Side-chain changes in a minibinder against bacterial glutamyl-tRNA amidotransferase

The target is bacterial glutamyl-tRNA amidotransferase, represented by this sequence: MSSPAFTNLQEDIKIAMKAKEMDKLTALRTLLAQIKDATINAGREPTDADVAAVVAKAIKQRRESVEQFRQGGREDLAQKEENEIAVFTKYQPQQLDQAGIEELVRKCIAETGAAGKKDMGKVMQALMPHVKGRADGKLVNQIVNTLLGS

The starting design is a 69-residue minibinder: SKREEERLFTALANRVYDALEKEIEREVRRASDLMSEEAFEDIRSELQWALRRAFADALKAFRERLARR

Modelled complex:
Amino acid sequence: MSSPAFTNLQEDIKIAMKAKEMDKLTALRTLLAQIKDATINAGREPTDADVAAVVAKAIKQRRESVEQFRQGGREDLAQKEENEIAVFTKYQPQQLDQAGIEELVRKCIAETGAAGKKDMGKVMQALMPHVKGRADGKLVNQIVNTLLGS
Amino acid sequence: SKREEERLFTALANRVYDALEKEIEREVRRASDLMSEEAFEDIRSELQWALRRAFADALKAFRERLARR
Repeated sequence: MSSPAFTNLQEDIKIAMKAKEMDKLTALRTLLAQIKDATINAGREPTDADVAAVVAKAIKQRRESVEQFRQGGREDLAQKEENEIAVFTKYQPQQLDQAGIEELVRKCIAETGAAGKKDMGKVMQALMPHVKGRADGKLVNQIVNTLLGS
Repeated sequence: SKREEERLFTALANRVYDALEKEIEREVRRASDLMSEEAFEDIRSELQWALRRAFADALKAFRERLARR
């Protein structure tokens, strides 16, 4: 079953093309190409996790560009980056808060039988499909360390 | 001074960016009758994104090197 997020992206490209929304079309086509590149060797359709990871990276790259352009006095260029972030945000899954991450970590600890920090890699491997593109990696690591250190 | 070097680099980068953006627009306009409007809008958009990305990266790299001095 193909990803609903990926299907929505493809439909939105068609809509943007018919409406001649050229800046939006460019942003969406760039995102589509990056998703296809990320999954080209997998031999399968993109999943929602694949889309989420690519979207998170695309937003991060644009936020870095916003910072650089504003420092350079180029609010016009920074605004173009902000507009693309707004377009990409539609395809970002609902972000997990700290409580949501803690719940998932506890489930993965239980499922893997992890007992301490030496099991960090095992927990992270089980956790990644659930948090990829939905949570800040630093916060996830902090929570895993805290819950495994008790 | 580091502040003066940053101001000079930023002014130069902004001038180069604007010149390249104008050149891209000029070349796309010259080519607009040779292919479909959709094909040339795709090329134009790809070049504009590549330009913005390159200049954001260059500004970041320069500022990082300056901060180390």

All structures and effects on binding described here are computed, and none has been tested by experiment.

The first candidate is E38V+R52K, with both changes in the binder's second helix. Glu38 touches target Met17 and forms a salt bridge with target Arg29, while Arg52 lies against target Phe69, Lys80 and Glu81 and bridges to Glu81 and Glu84. The pair is predicted to impair binding, so the starting design remains the incumbent, the best design so far. No reliable complex emerges. Valine cannot form a salt bridge, and lysine may span two carboxylates less well than arginine, so either change could be responsible.

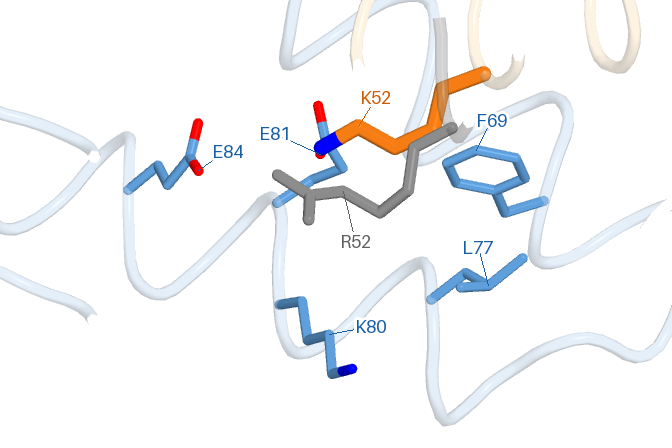
R52K is shown near target Phe69, Glu81 and Glu84, with the old side chain in gray, the new one in orange and target residues in blue. Each close-up shows one of several predicted models, with close polar atoms joined by dashes; the discussion ignores those that don't recur across predictions.

Y17E+A56Q alters one position in each helix. Binder Tyr17 rests against target Leu77, and binder Ala56 against target Ser65 and Phe69. The result is a large predicted loss, with no dependable placement of the binder. A carboxylate is plausibly a poor neighbor for leucine, and glutamine may need more room than the alanine site offers.

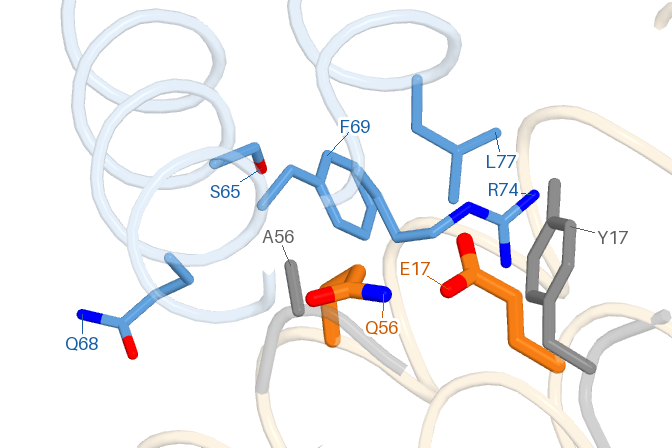
Y17E+A56Q is laid onto the incumbent's pose beside target Ser65, Phe69 and Leu77.

In R52L+A56T, leucine replaces the arginine that pairs with target Glu81 and Glu84, and threonine replaces the alanine beside target Ser65 and Phe69. This candidate is expected to reduce affinity sharply. Its contacts are uncertain, but leucine cannot balance the acidic pair, and a branched threonine may fit poorly where the helix approaches the target.

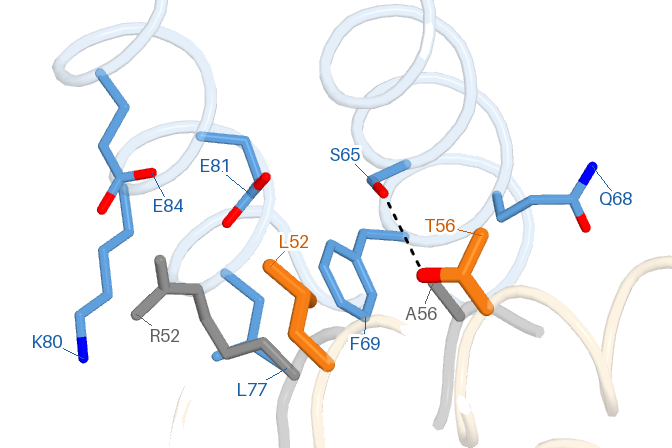
R52L+A56T is shown with target Ser65, Phe69, Glu81 and Glu84.

Y17R changes only the first-helix tyrosine that touches target Leu77. It is predicted to impair binding severely, which shows that this position matters on its own. The model settles on no trustworthy arrangement. A likely reading is that a flexible, charged chain covers the leucine less well than a ring does, and the nearby target Arg74 may also repel it.

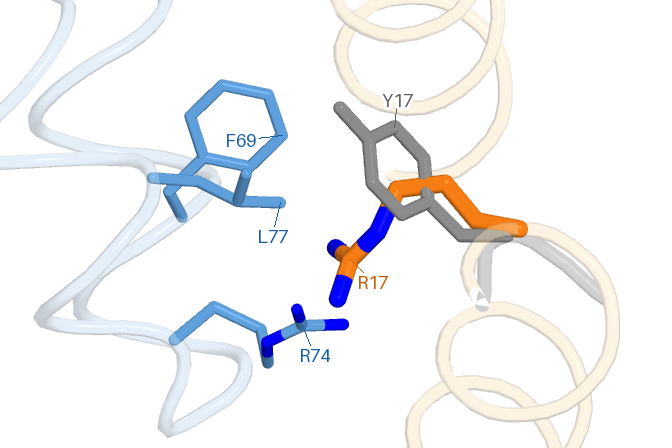
Y17R is laid onto the incumbent's pose near target Phe69, Arg74 and Leu77.

Y17L+A56G puts an aliphatic side chain at the contact with target Leu77 and removes the methyl group that meets target Ser65 and Phe69. A large predicted loss follows, and the bound geometry is unresolved. Leucine may lack the shape of the ring, while glycine gives up packing surface and tends to destabilize helices. Their contributions cannot be separated.

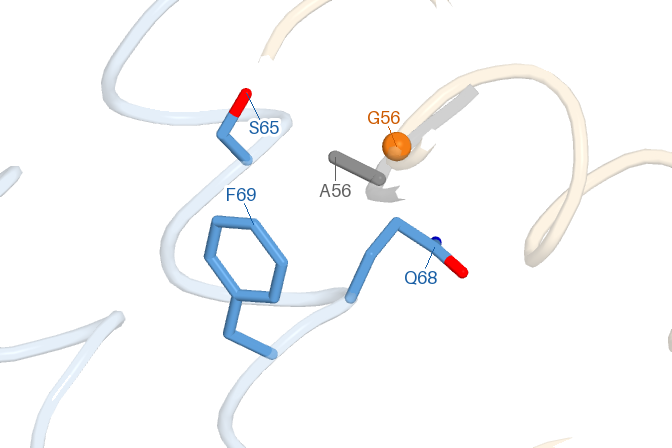
A56G is shown beside target Ser65, Gln68 and Phe69.

With Y17V, a small branched residue takes the place of the tyrosine against target Leu77. The change is expected to reduce affinity, though less drastically than arginine at the same site. No new contacts can be assigned with confidence. Nonpolar character alone seems insufficient here, perhaps because valine has neither the reach nor the flat face of a ring.

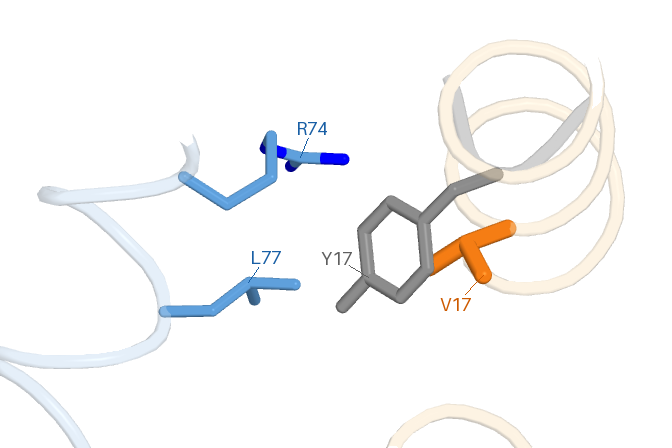
Y17V is shown with target Arg74 and Leu77.

R52S+R63Y replaces two arginines of the second helix. Arg52 bridges to target Glu81 and Glu84, while Arg63 hydrogen-bonds to the side chain and backbone of target Gln68 and touches target Gln71. The outcome is a predicted loss, and the starting design is still the incumbent. Although the binder's position is uncertain, serine is probably too short to reach the glutamates, and tyrosine is unlikely to reproduce both hydrogen bonds.

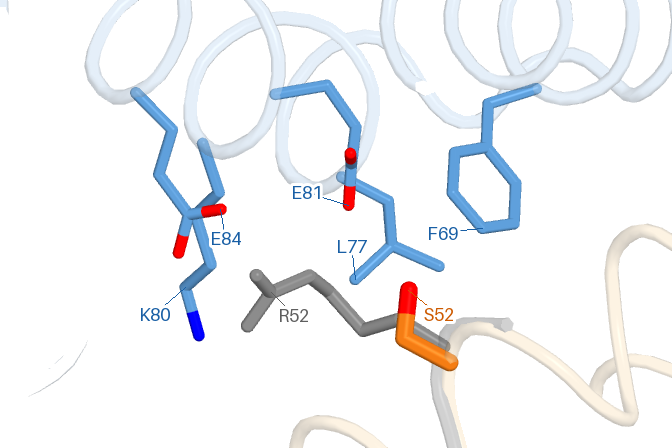
R52S is laid onto the incumbent's pose among target Phe69, Lys80, Glu81 and Glu84.

Y17H+D42L exchanges the tyrosine against target Leu77 for histidine, and a second-helix aspartate that pairs with target Arg29 for leucine. This candidate is predicted to improve binding greatly and becomes the incumbent, so both changes are carried forward. His17 keeps the contact with target Leu77, and Leu42 settles against target Met22. Binder Glu38 now also touches target Met22 and Lys20, forming a salt bridge with the lysine. In exchange, binder Glu21 loses its salt bridge to target Lys80, and binder Trp49 and Arg53 leave target Arg62 and Gln61, respectively. Covering the methionine may be worth more than the original charge pair, while histidine preserves a flat ring at position 17. Neither change is tested alone, so the gain belongs to the pair.

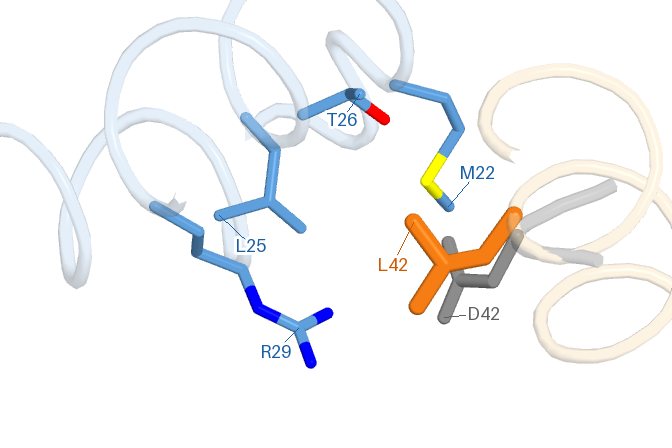
D42L is shown near target Met22, Leu25 and Arg29, with the old binder laid onto the new pose.

N14Q+R52Y is built on this incumbent. Binder Asn14 hydrogen-bonds to the backbone of target Gly72 and touches target Arg74, while Arg52 lies along target Phe69, Leu77 and Lys80 and still bridges to Glu81 and Glu84. The changes bring a large predicted loss and leave no credible binding mode. The extra methylene of glutamine may misplace the amide, and tyrosine offers packing surface without the positive charge that suits the glutamates.

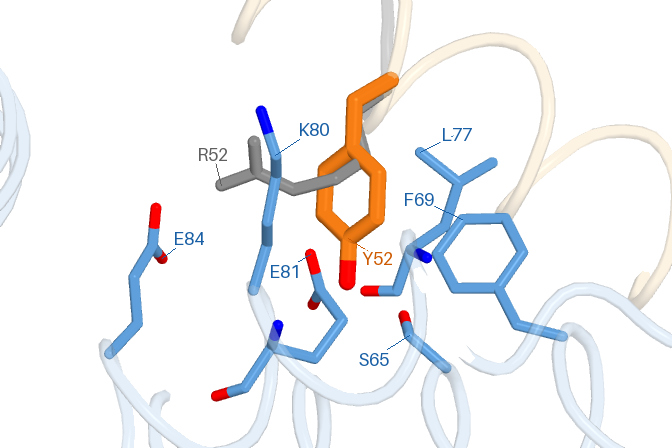
R52Y is laid onto the incumbent's pose near target Phe69, Leu77, Glu81 and Glu84.

E38W+L59Y introduces aromatic residues toward opposite ends of the second helix. Glu38 pairs with target Lys20 and touches Met22, and Leu59 rests on target Gln68 and Phe69. The candidate is expected to reduce affinity substantially. Trp38 contacts target Met17, Lys20 and Met22 but forms no salt bridge. Tyr59 keeps the partners of the leucine, yet binder Phe55, one turn away, loses contact with target Phe69 and Leu77. The missing charge pair and the disturbed packing probably outweigh any added surface.

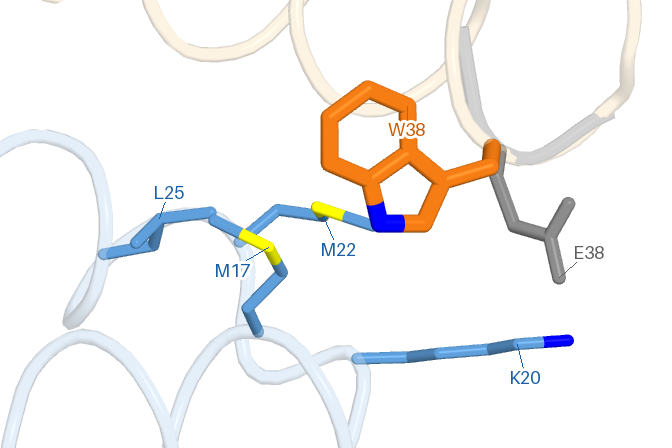
E38W is shown with target Met17, Lys20 and Met22.

A56S+R63T adds a hydroxyl to the alanine facing target Ser65 and Phe69, and replaces the arginine that hydrogen-bonds to target Gln68. Together they are predicted to impair binding strongly. The modeled complex is too uncertain to interpret, but serine may bring unwanted polarity next to the phenyl ring, and threonine probably falls short of the glutamine.

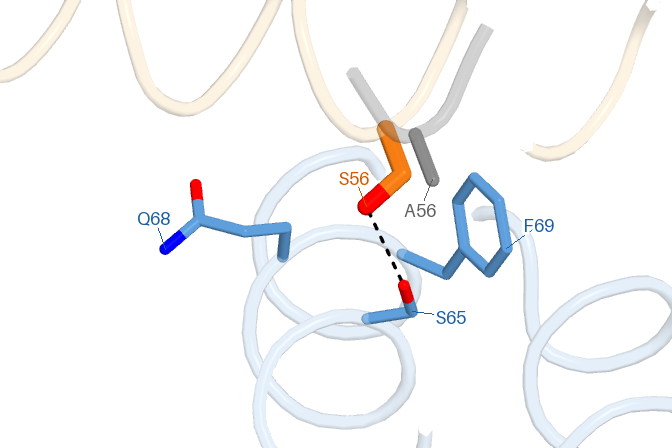
A56S is shown beside target Ser65, Gln68 and Phe69.

In R53K+L59T, the original Arg53 bridges to target Glu81 and Glu84 while lying against the like-charged target Arg62, and Leu59 covers target Gln68 and Phe69. The predicted loss is large, and the binder cannot be placed reliably. Lysine keeps the charge but perhaps not the geometry needed to engage both glutamates, and threonine offers the phenylalanine less nonpolar surface.

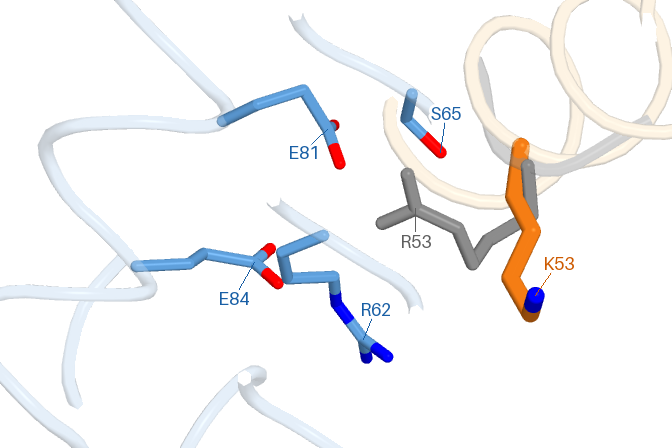
R53K is laid onto the incumbent's pose near target Arg62, Glu81 and Glu84.

F55M+A56F in effect moves a phenyl ring one position along the second helix. Phe55 touches target Phe69 and Leu77, and Ala56 touches target Ser65 and Phe69. This is expected to reduce affinity greatly. The binder shifts, with Met55 reaching only target Phe69 and Phe56 meeting target Ser65, Gln68 and Phe69. Binder His17 moves from target Leu77 to Phe69, and binder Glu38 loses target Lys20 as binder Glu37 gains a salt bridge to target Arg29. Bulk at position 56 may push the helix out of place, although losing the ring at 55 could also contribute.

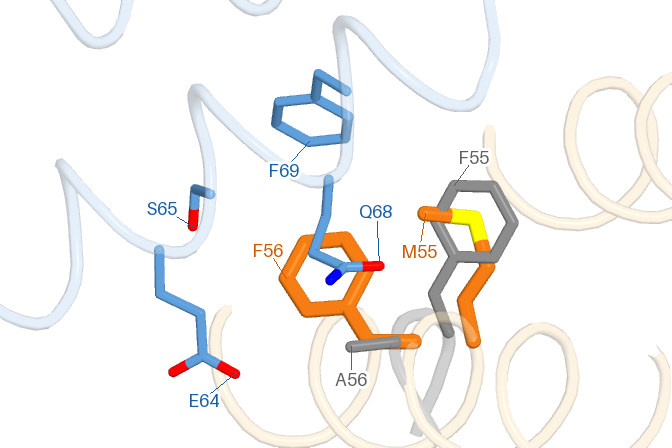
F55M+A56F is shown near target Ser65, Gln68 and Phe69, with the old binder laid onto the new pose.

E41R reverses the charge of a second-helix glutamate that only grazes target Met22. The change is expected to enhance affinity, and it joins Y17H+D42L in the incumbent. Arg41 lies against target Met22 and hydrogen-bonds to the backbone of the target loop at Lys20, while binder Ala56 loses its contact with target Ser65. Arginine appears to serve two purposes here, its long stem covering the methionine and its tip donating a hydrogen bond that glutamate cannot.

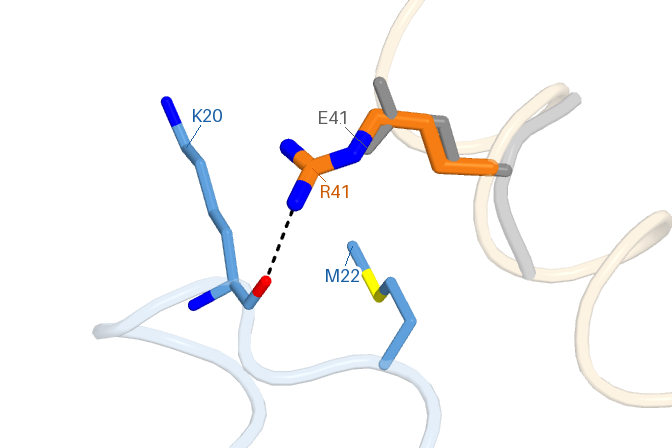
E41R is shown with target Lys20 and Met22.

N14F+S32L makes two first-helix positions hydrophobic. Asn14 hydrogen-bonds to the backbone of target Gly72 and touches Arg74, whereas Ser32 has no persistent partner on the target. The candidate gives a large predicted loss. Phe14 spreads over target Phe69, Gly72, Arg74 and Leu77, but the hydrogen bond is gone, and binder Thr10 and Leu59 lose target Gly72 and Gln68, respectively. Leu32 makes no consistent contact. The ring may disrupt a close polar fit despite touching more residues, though an indirect effect of Leu32 cannot be excluded.

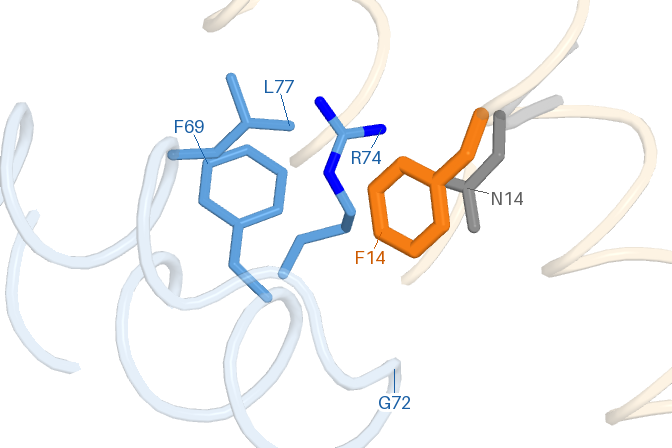
N14F is shown among target Phe69, Gly72, Arg74 and Leu77.

D57R reverses the charge of a second-helix aspartate that has no regular contact with the target. Predicted binding is essentially unchanged, and the incumbent is retained. Arg57 finds no lasting partner either, which probably explains why the sign of the charge matters so little here.

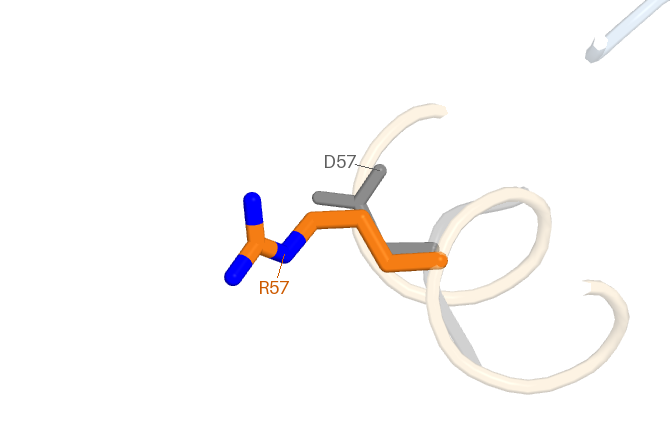
D57R is shown with no target residue close enough to be drawn.

The best design overall is Y17H+E41R+D42L, which has a confidently modeled interface and a large predicted gain over the start: SKREEERLFTALANRVHDALEKEIEREVRRASDLMSEEAFRLIRSELQWALRRAFADALKAFRERLARR

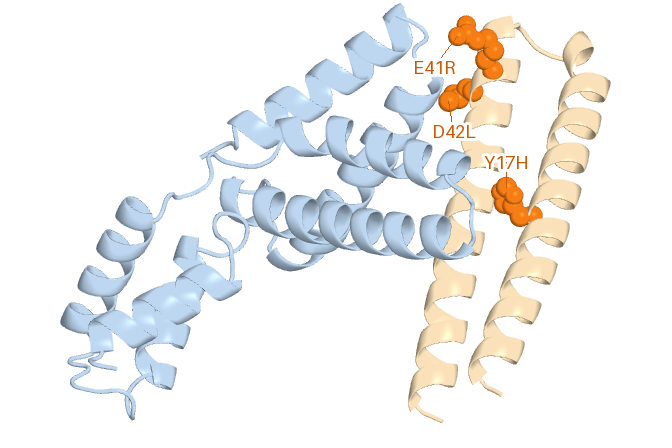
The final complex is shown with the target in pale blue, the binder in pale orange and the side chains changed by Y17H+E41R+D42L as orange spheres.

The predictions favor a binder that covers two nonpolar regions of the target and matches the charges around them. At target Met22, they favor arginine at binder position 41, the only gain traced to a single change, and leucine at 42, introduced together with His17. In the final model Leu42 also reaches target Leu25, and binder Glu38 and Glu46 pair with target Lys20 and Arg29. Binder Ser45 hydrogen-bonds to target Met22, Asp23 and Thr26, and binder Trp49 rests on target Thr26 and Thr30, although positions 45, 46 and 49 are never varied.

Around target Phe69 and Leu77, the favored binder has flat rings at 17 and 55, a small alanine at 56 and leucine at 59. Arginines at 52 and 53 engage target Glu81 and Glu84. At the edge, binder Asn14 and Arg63 hydrogen-bond to target Gly72 and Gln68, and binder Asp18 and Lys60 pair with target Arg74 and Glu64. The predictions disfavor arginine or valine at 17. On the less direct evidence of paired changes, they also disfavor replacing Ala56, exchanging Arg52 or Arg53 even for lysine, and trading the hydrogen bonds or salt bridge at 14, 38 or 63 for aromatic bulk.